The starting design was a 121-residue nanobody (VHH) that engaged its target, a bacterial ATPase or possibly one domain of it, through all three CDR loops and part of the framework. All structures and binding outcomes described here are computational predictions, not experimental measurements.

Target sequence: MEKIYIIGDIHTVSVFRLSGVEGVVSTADNALSKLEEIIVKRDAGIVLMTNDLAADLQARIREINLSMPSPVVIEIPAIDDTGGFRKSAMNYISEALGISL

Starting nanobody: QVQLQESGGGLVQAGGSLRLSCAASGRISRKYNMGWFRQAPGTEREFVAAIIRLIDSTYYADSVKGRFTISIDKAKNTVYLQMNSLKPEDTAVYYCAAGRFFNSASSPAYWGQGTQVTVSS

The predicted pose of the binder on its target:
């Protein structure tokens, strides 16, 4: 049973920490480093990452998703990009997997 | 390459129970999620239940919550669907699915051939 992480800005991380998701605050300059730190811990099942931070990491994210036994990296909007609508971590995960609920 | 074989379907009276099994052959990545979908005649295939293996989480369609339970025997690579309190509207062909994503063209899921469940009133 592995953890769910969120990499994002402080506002996004603050929202998700309340629901038992491990928060990692990052900027675009640090996003790759933060992702790799999580990978080396080997305790991540799912890594949620905001679209703005994932933008320049597409090749690495694809490599992780296709080649590694864990984690699965899922892109989500930053909280300020949702127009005030909030989804839970589990809702974002189900949508990414193609589960229609 | 993964092959899925469903079993356990059949005819049952309303209020009854059935347990479906889906055995997966081949080596299954820990990233492969497993689940059940169903399709009644004249309808689109709809989601029933799934297990997210990496985080041990389950999802259920609202129509089956509290009545159906999905489980997995990881040693046997077999997923089960315990269906209780069956209703005529549960009548459908039930499909097992396995994959990283259930609805992705770039990483298609594997599907079984289906097993018929018929619930009579």
């Amino acid at each position: 049973m592995e953890k769910i992480y969120i990499i994002g800005d402080i506002h996004t991380v603050s929202v998700f920490r309340l629901s038992g998701v491990e928060g990692v605050v990052s900027t675009a300059d640090n996003a790759l480093s933060k992702l790799e730190e999580i990978i080396v811990k080997r305790d991540a099942g799912i890594v949620l990452m905001t679209n703005d931070l994932a933008a320049d990491l597409q090749a690495r994210i694809r490599e992780i998703n296709l080649s590694m036994p864990s984690p699965v990296v899922i892109e989500i909007p930053a909280i300020d990009d949702t127009g005030g609508f909030r989804k839970s971590a589990m809702n974002y995960i189900s949508e990414a997997l193609g589960i229609s609920l | 390459q993964v092959q899925l074989q469903e079993s356990g379907g059949g005819l049952v009276q309303a209020g009854g129970s059935l347990r479906l099994s889906c055995a997966a052959s081949g080596r299954i990545s820990r990233k492969y999620n497993m689940g059940w979908f169903r399709q009644a005649p004249g309808t689109e295939r709809e989601f029933v239940a799934a297990i997210i293996r990496l985080i041990d989480s389950t999802y259920y369609a609202d129509s089956v919550k509290g009545r159906f339970t999905i489980s997995i025997d990881k040693a046997k690579n077999t997923v089960y669907l315990q269906m209780n309190s069956l209703k005529p509207e549960d009548t459908a062909v039930y499909y097992c699915a396995a994959g990283r994503f259930f609805n992705s063209a770039s990483s298609p899921a594997y599907w079984g051939q289906g097993t018929q469940v018929t619930v009579s009133s």

Numbering runs sequentially along each chain and follows no antibody scheme. In CDR1, Arg30 formed a salt bridge with target Glu2, and Lys31 donated hydrogen bonds to the backbone of target Ile64, Asn65, Met68 and Pro71. In CDR2, Ile52 met target Leu97, while Leu54 and Ile55 lay against the surface around target Gly45. Tyr59 and framework Phe47 reached target Ile99 and Leu101. In CDR3, Arg100 was hydrogen-bonded to the backbone of target Leu66, and Phe101 and Phe102 covered target Ala96, Leu97 and Ile99.

Each candidate carried a single substitution in the incumbent, the best design up to that point, and was compared with it.

Candidate 1 changed phenylalanine 102 to tyrosine in CDR3 and ranked far worse. The phenylalanine had rested against target Ile99 while its backbone formed a hydrogen bond with that of target Leu97. The variant could not be docked with confidence, suggesting that this nonpolar site accommodated the added hydroxyl poorly.

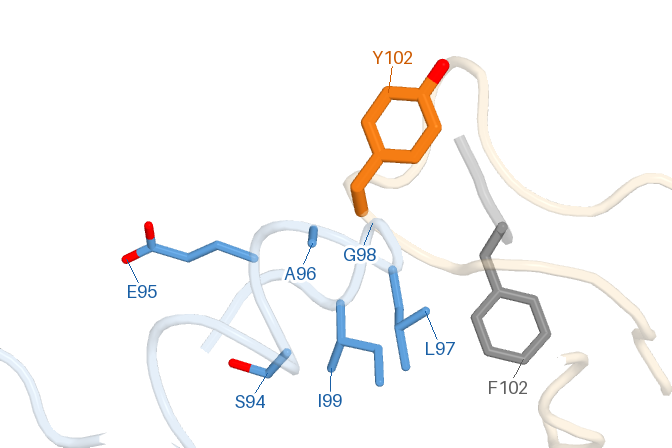
Phenylalanine 102 to tyrosine, laid onto the earlier pose beside target Ser94 through Ile99, with the old side chain in gray, the new one in orange and target residues in blue. These views use one predicted model apiece and draw its polar contacts as dashes; the description keeps to bonds found in a majority of the models.

In candidate 2, phenylalanine 101 to valine ranked better. The ring of this CDR3 residue had touched Ala96 and Leu97 on a target helix, whereas valine touched only Leu97. Since the gain came with less contact, a compact side chain probably fitted this spot more easily. This design became the incumbent.

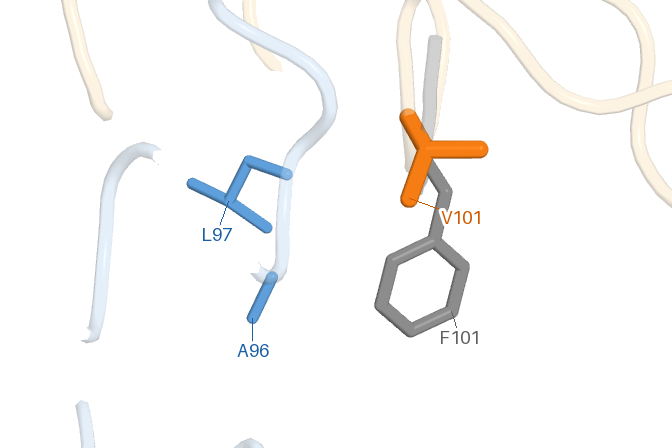
Phenylalanine 101 to valine, with target Ala96 and Leu97.

Candidate 3, leucine 54 to alanine in CDR2, was expected to be a much weaker binder. Leucine had lain against target Gly45 and Ser70, with a main-chain hydrogen bond to target Glu2. No reliable complex emerged for alanine, whose lone methyl group presumably left too much of that surface uncovered.

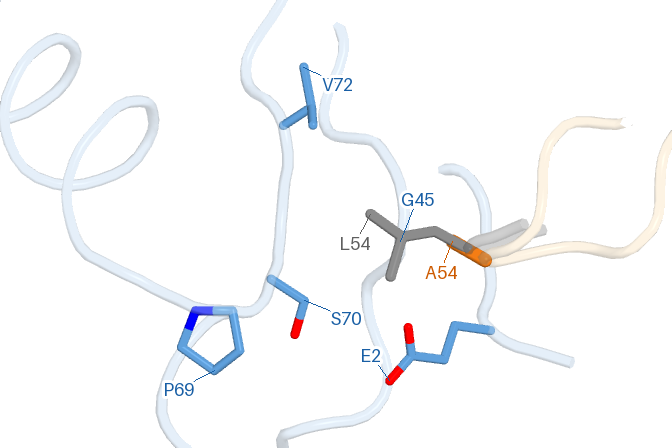
Leucine 54 to alanine, overlaid on the earlier pose near target Glu2, Gly45, Ser70 and Val72.

Changing asparagine 33 to aspartate in CDR1 made candidate 4 rank far worse. Asparagine had only grazed target Leu97, yet the variant's placement was uncertain. A negative charge beside a leucine could be costly to shield from water, although so slight a contact did not establish the cause.

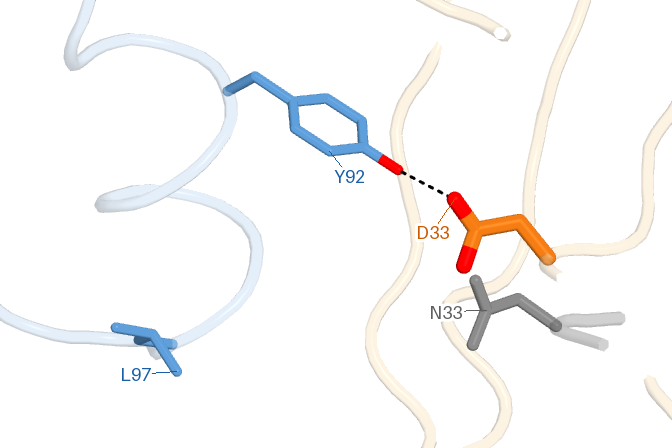
Asparagine 33 to aspartate, with target Tyr92 and Leu97.

Candidate 5 took valine 101 to leucine and ranked worse. Both side chains met target Leu97, and the variant gained a backbone hydrogen bond between nanobody Asn103 and target Gly98. That bond was not enough to favor it; the extra length may simply have fitted less well. Val101 stayed.

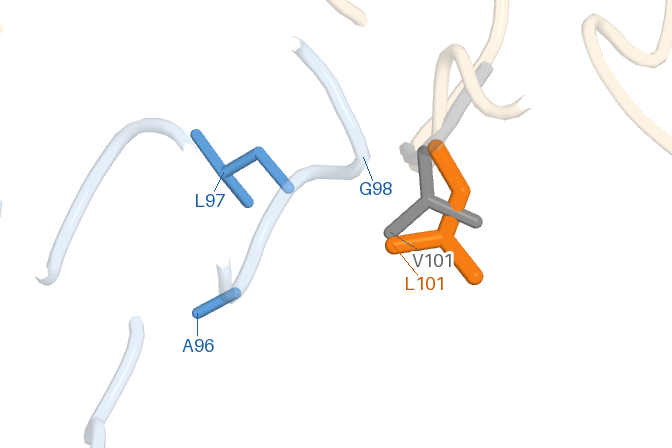
Valine 101 to leucine, beside target Ala96, Leu97 and Gly98.

With leucine 54 to isoleucine, candidate 6 was expected to be a stronger binder. Isoleucine kept the contacts with target Gly45 and Ser70 and added Ile46 and Val72, both on target strands. Its backbone bond to target Glu2 disappeared, as did one that nanobody Arg100 had by then formed with target Asn65. Moving the side-chain branch apparently improved the hydrophobic fit enough to outweigh these losses, and Ile54 was carried forward.

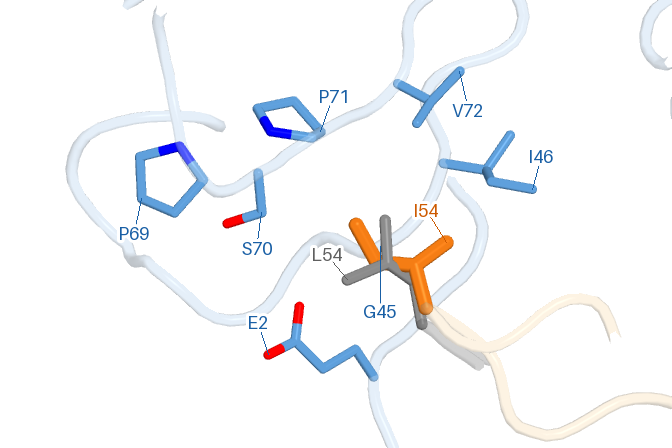
Leucine 54 to isoleucine, among target Glu2, Gly45, Ile46, Ser70 and Val72.

Candidate 7 changed isoleucine 52 to tyrosine in CDR2 and ranked far below the incumbent. Isoleucine had made an aliphatic contact with target Leu97, and the variant had no dependable binding orientation. A rigid ring with a polar tip was probably the wrong shape for that space.

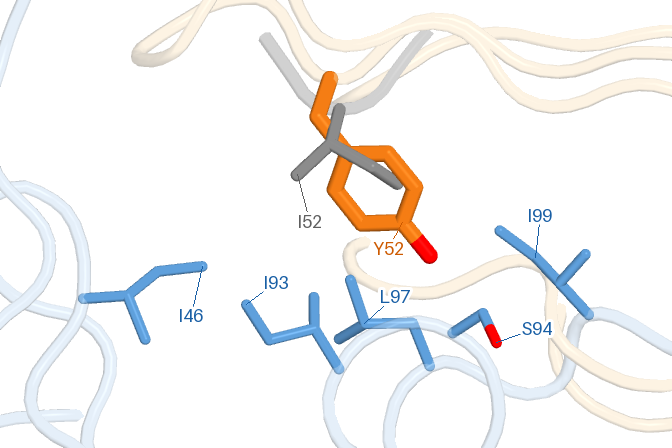
Isoleucine 52 to tyrosine, placed on the earlier pose near target Ile46, Ile93, Leu97 and Ile99.

Isoleucine 54 to serine, in candidate 8, ranked far worse. Isoleucine had spanned target Gly45, Ile46, Ser70 and Val72, whereas the serine variant could not be positioned reliably. Small and polar, serine likely shared alanine's inability to cover this largely hydrophobic patch.

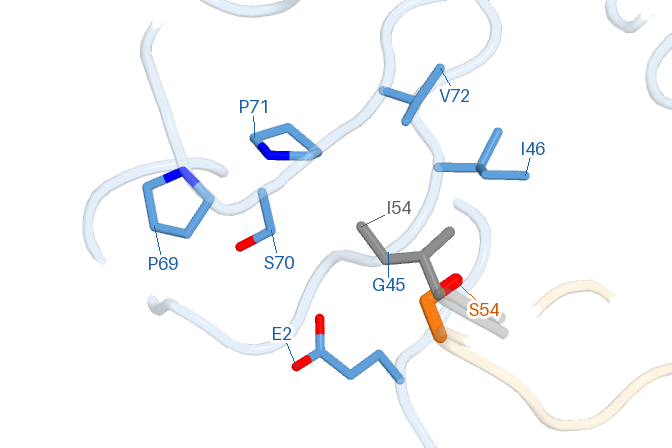
Isoleucine 54 to serine, superposed on the earlier pose near target Gly45, Ile46, Ser70 and Val72.

Candidate 9 changed valine 101 to arginine and was expected to bind much more weakly. Valine's contact with target Leu97 gave way to a complex too uncertain to interpret. A leucine offers a long, charged side chain no polar partner, so both size and charge may have counted against arginine.

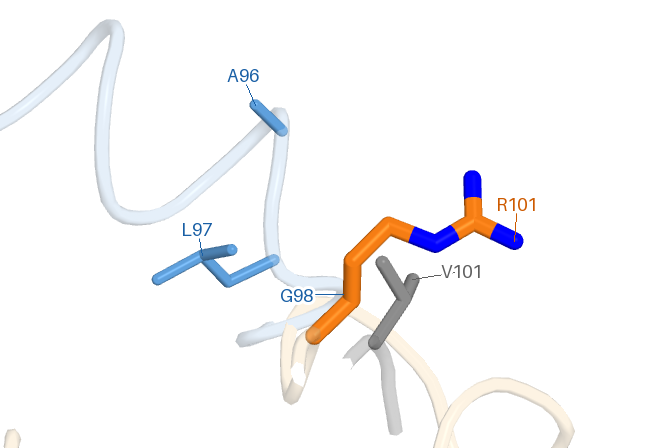
Valine 101 to arginine, laid onto the earlier pose by target Ala96, Leu97 and Gly98.

Candidate 10 introduced phenylalanine 102 to tyrosine into the design now carrying Val101 and Ile54, and it ranked far worse. This time a pose was obtained, and tyrosine preserved the backbone bond to target Leu97 and the contact with Ile99. Elsewhere, nanobody Tyr59 lost its hydrogen bond and contact with target Met90, and Val101 came away from target Leu97. In exchange, nanobody Ile55 reached Met90 and Asn103 bonded to the backbone of target Gly98. The hydroxyl may therefore have been accommodated only by unsettling neighboring contacts.

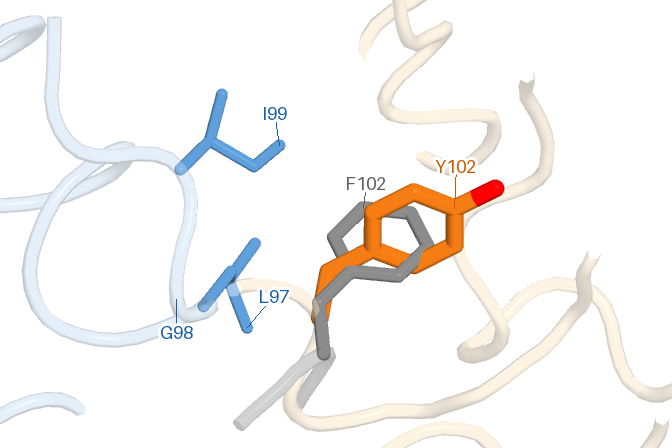
Phenylalanine 102 to tyrosine, with target Leu97, Gly98 and Ile99.

For candidate 11, phenylalanine 102 to histidine, the ranking was far worse. No trustworthy pose replaced the one in which phenylalanine had met target Leu97 and Ile99. Histidine is smaller than phenylalanine and tyrosine is larger, but both are more polar, which pointed to a preference for a purely hydrocarbon ring.

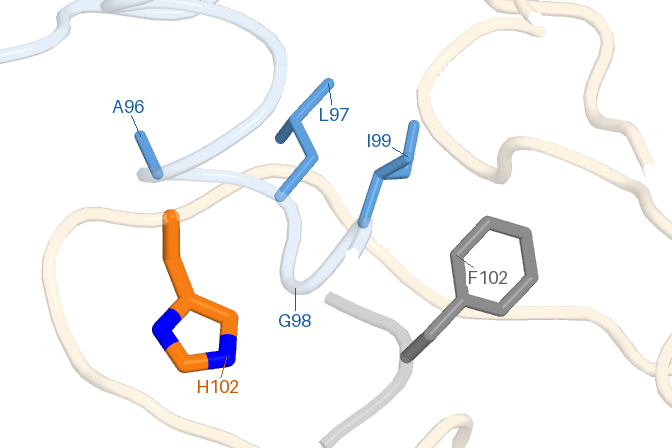
Phenylalanine 102 to histidine, overlaid on the earlier pose beside target Ala96 through Ile99.

Candidate 12 changed asparagine 33 to serine and ranked far worse, without a well-defined docking position. Serine is neutral, so charge could not account for both results at this site. Asparagine's marginal contact with target Leu97 explained neither; its amide may instead have helped hold the nanobody's loops in shape.

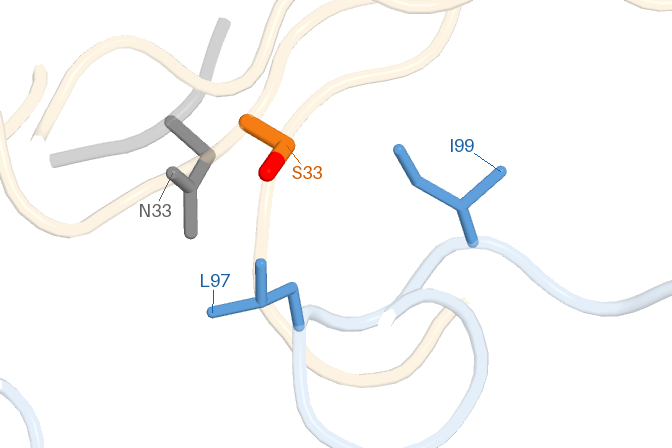
Asparagine 33 to serine, near target Leu97 and Ile99.

Isoleucine 52 to leucine made candidate 13 a much weaker predicted binder. Leucine retained target Leu97 and added Ile99, while nanobody Ile55 gained target Met90 and Arg100 regained its bond to the backbone of target Asn65. These additions did not explain the drop. Together with the tyrosine result, it suggested that isoleucine's particular shape, branched next to the backbone, mattered here.

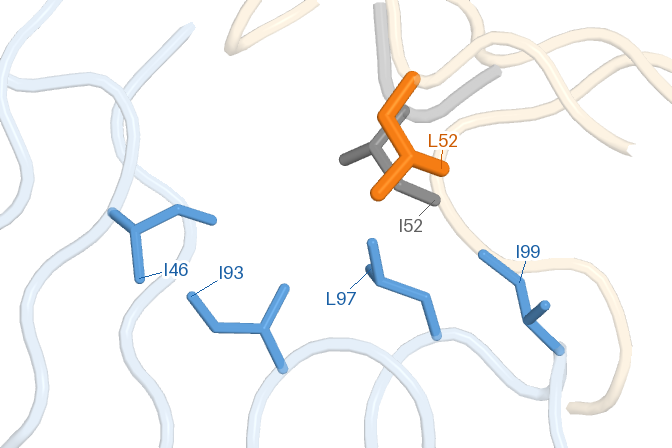
Isoleucine 52 to leucine, among target Ile46, Ile93, Leu97 and Ile99.

Candidate 14, asparagine 103 to serine in CDR3, ranked worse. Asparagine had sat against Gly98 in a target loop, which the shorter serine scarcely reached. Nanobody Arg100 recovered its hydrogen bond to target Asn65, but the reduced coverage of the glycine plausibly counted for more.

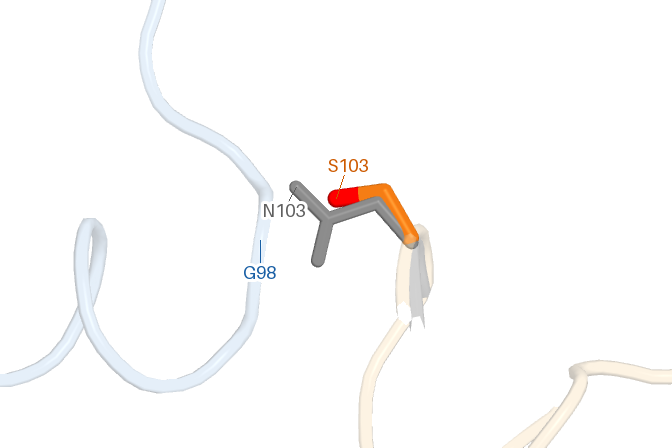
Asparagine 103 to serine, next to target Gly98.

In candidate 15, isoleucine 54 to valine ranked far worse. Valine keeps isoleucine's branching but lacks one carbon, and the variant could not be placed convincingly. With alanine and serine also disfavored, this position appeared to need the reach of leucine or isoleucine to fill the space by target Gly45 and Ser70.

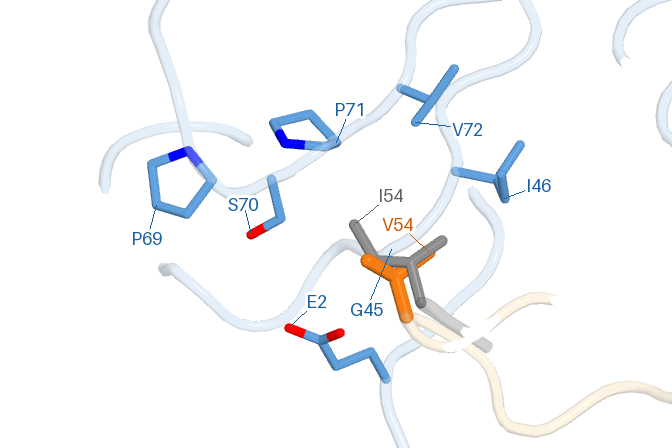
Isoleucine 54 to valine, with target Gly45, Ile46, Ser70 and Val72.

Candidate 16 changed isoleucine 55 to asparagine in CDR2 and was expected to be a far weaker binder. Isoleucine had nestled against target Ile4, Gly45 and Ile46. The variant docked differently, with asparagine beside target Ile74 and Tyr92. Placing an amide on that hydrophobic patch probably removed an anchor of the original orientation.

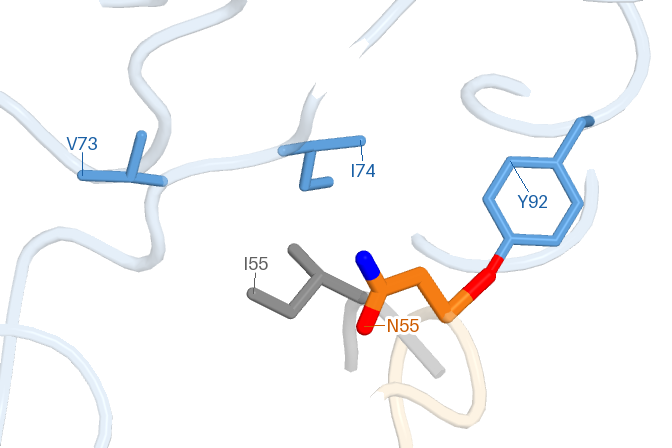
Isoleucine 55 to asparagine, with the old binder laid onto the new pose near target Val73, Ile74 and Tyr92.

Valine 101 to isoleucine left candidate 17 ranking worse than the incumbent. Both residues touched target Leu97, so the contacts alone did not distinguish them. Phenylalanine, leucine, arginine and isoleucine had all ranked below valine, consistent with a site that gained nothing from a larger side chain.

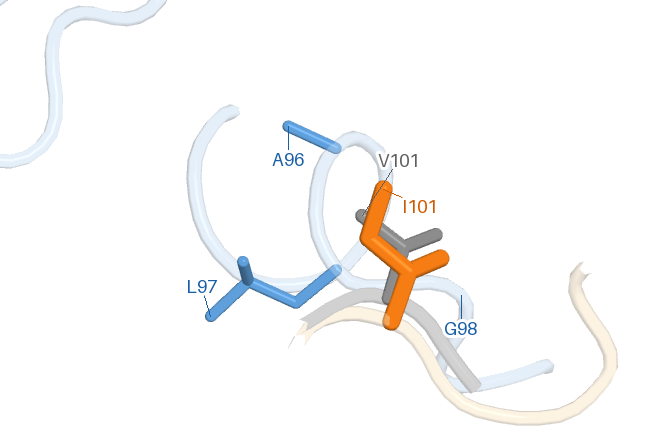
Valine 101 to isoleucine, beside target Ala96, Leu97 and Gly98.

Candidate 18 changed tyrosine 59 to glutamine in CDR2 and ranked better. Tyrosine had hydrogen-bonded to the backbone of target Met90 and lain against Met90, Ser94, Ile99 and Leu101. Glutamine only brushed Met90, Ser94 and Ile99, while nanobody Ile55 gained a contact with Met90. Removing the ring may have let CDR2 settle more favorably, although the contacts did not prove this. The candidate became the incumbent.

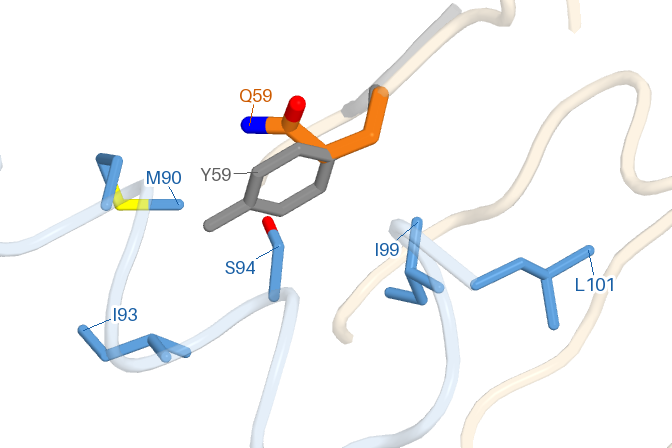
Tyrosine 59 to glutamine, with target Met90, Ile93, Ser94, Ile99 and Leu101.

The best design overall combined phenylalanine 101 to valine, leucine 54 to isoleucine and tyrosine 59 to glutamine. It ranked far better than the starting nanobody, and its interface was predicted with confidence.

Final nanobody: QVQLQESGGGLVQAGGSLRLSCAASGRISRKYNMGWFRQAPGTEREFVAAIIRIIDSTQYADSVKGRFTISIDKAKNTVYLQMNSLKPEDTAVYYCAAGRVFNSASSPAYWGQGTQVTVSS

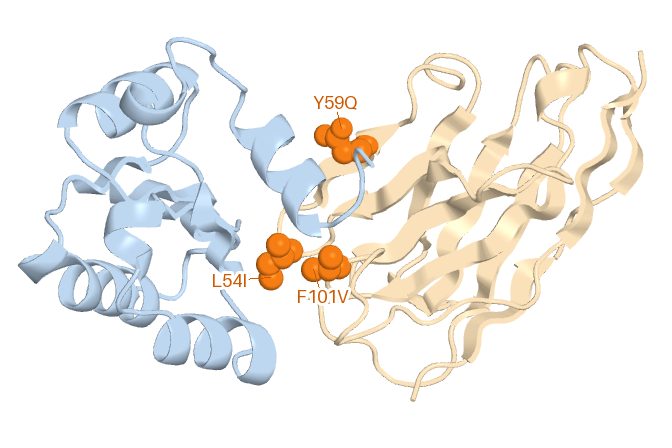
The whole final complex, with the target in pale blue, the nanobody in pale orange and the side chains that differ from the start as orange spheres.

Overall, the predictions favored closely fitted nonpolar side chains on two patches of this target. At target Leu97 and Ile99, they preferred isoleucine at nanobody position 52, a compact valine at 101 and phenylalanine at 102, whose backbone bonded to Leu97; Phe47 and Ala50 also met Ile99. At target Ile4, Gly45 and Ile46, they preferred isoleucine at both 54 and 55, the latter extending to Met90. The polar links in the final design ran from Arg30 to target Glu2, from Lys31 to the target backbone between Ile64 and Pro71, and from Arg100 to the backbone of target Asn65, though these positions were never varied. Asparagine was favored at 33 and 103, and glutamine over tyrosine at 59.

The predictions argued against polar or charged groups on either patch, shorter side chains at 54, larger ones at 101 and even conservative replacements at 33, 52 and 102. Added contacts and hydrogen bonds were a poor guide on their own: each retained substitution gave up an interaction, and side-chain shape appeared to matter more.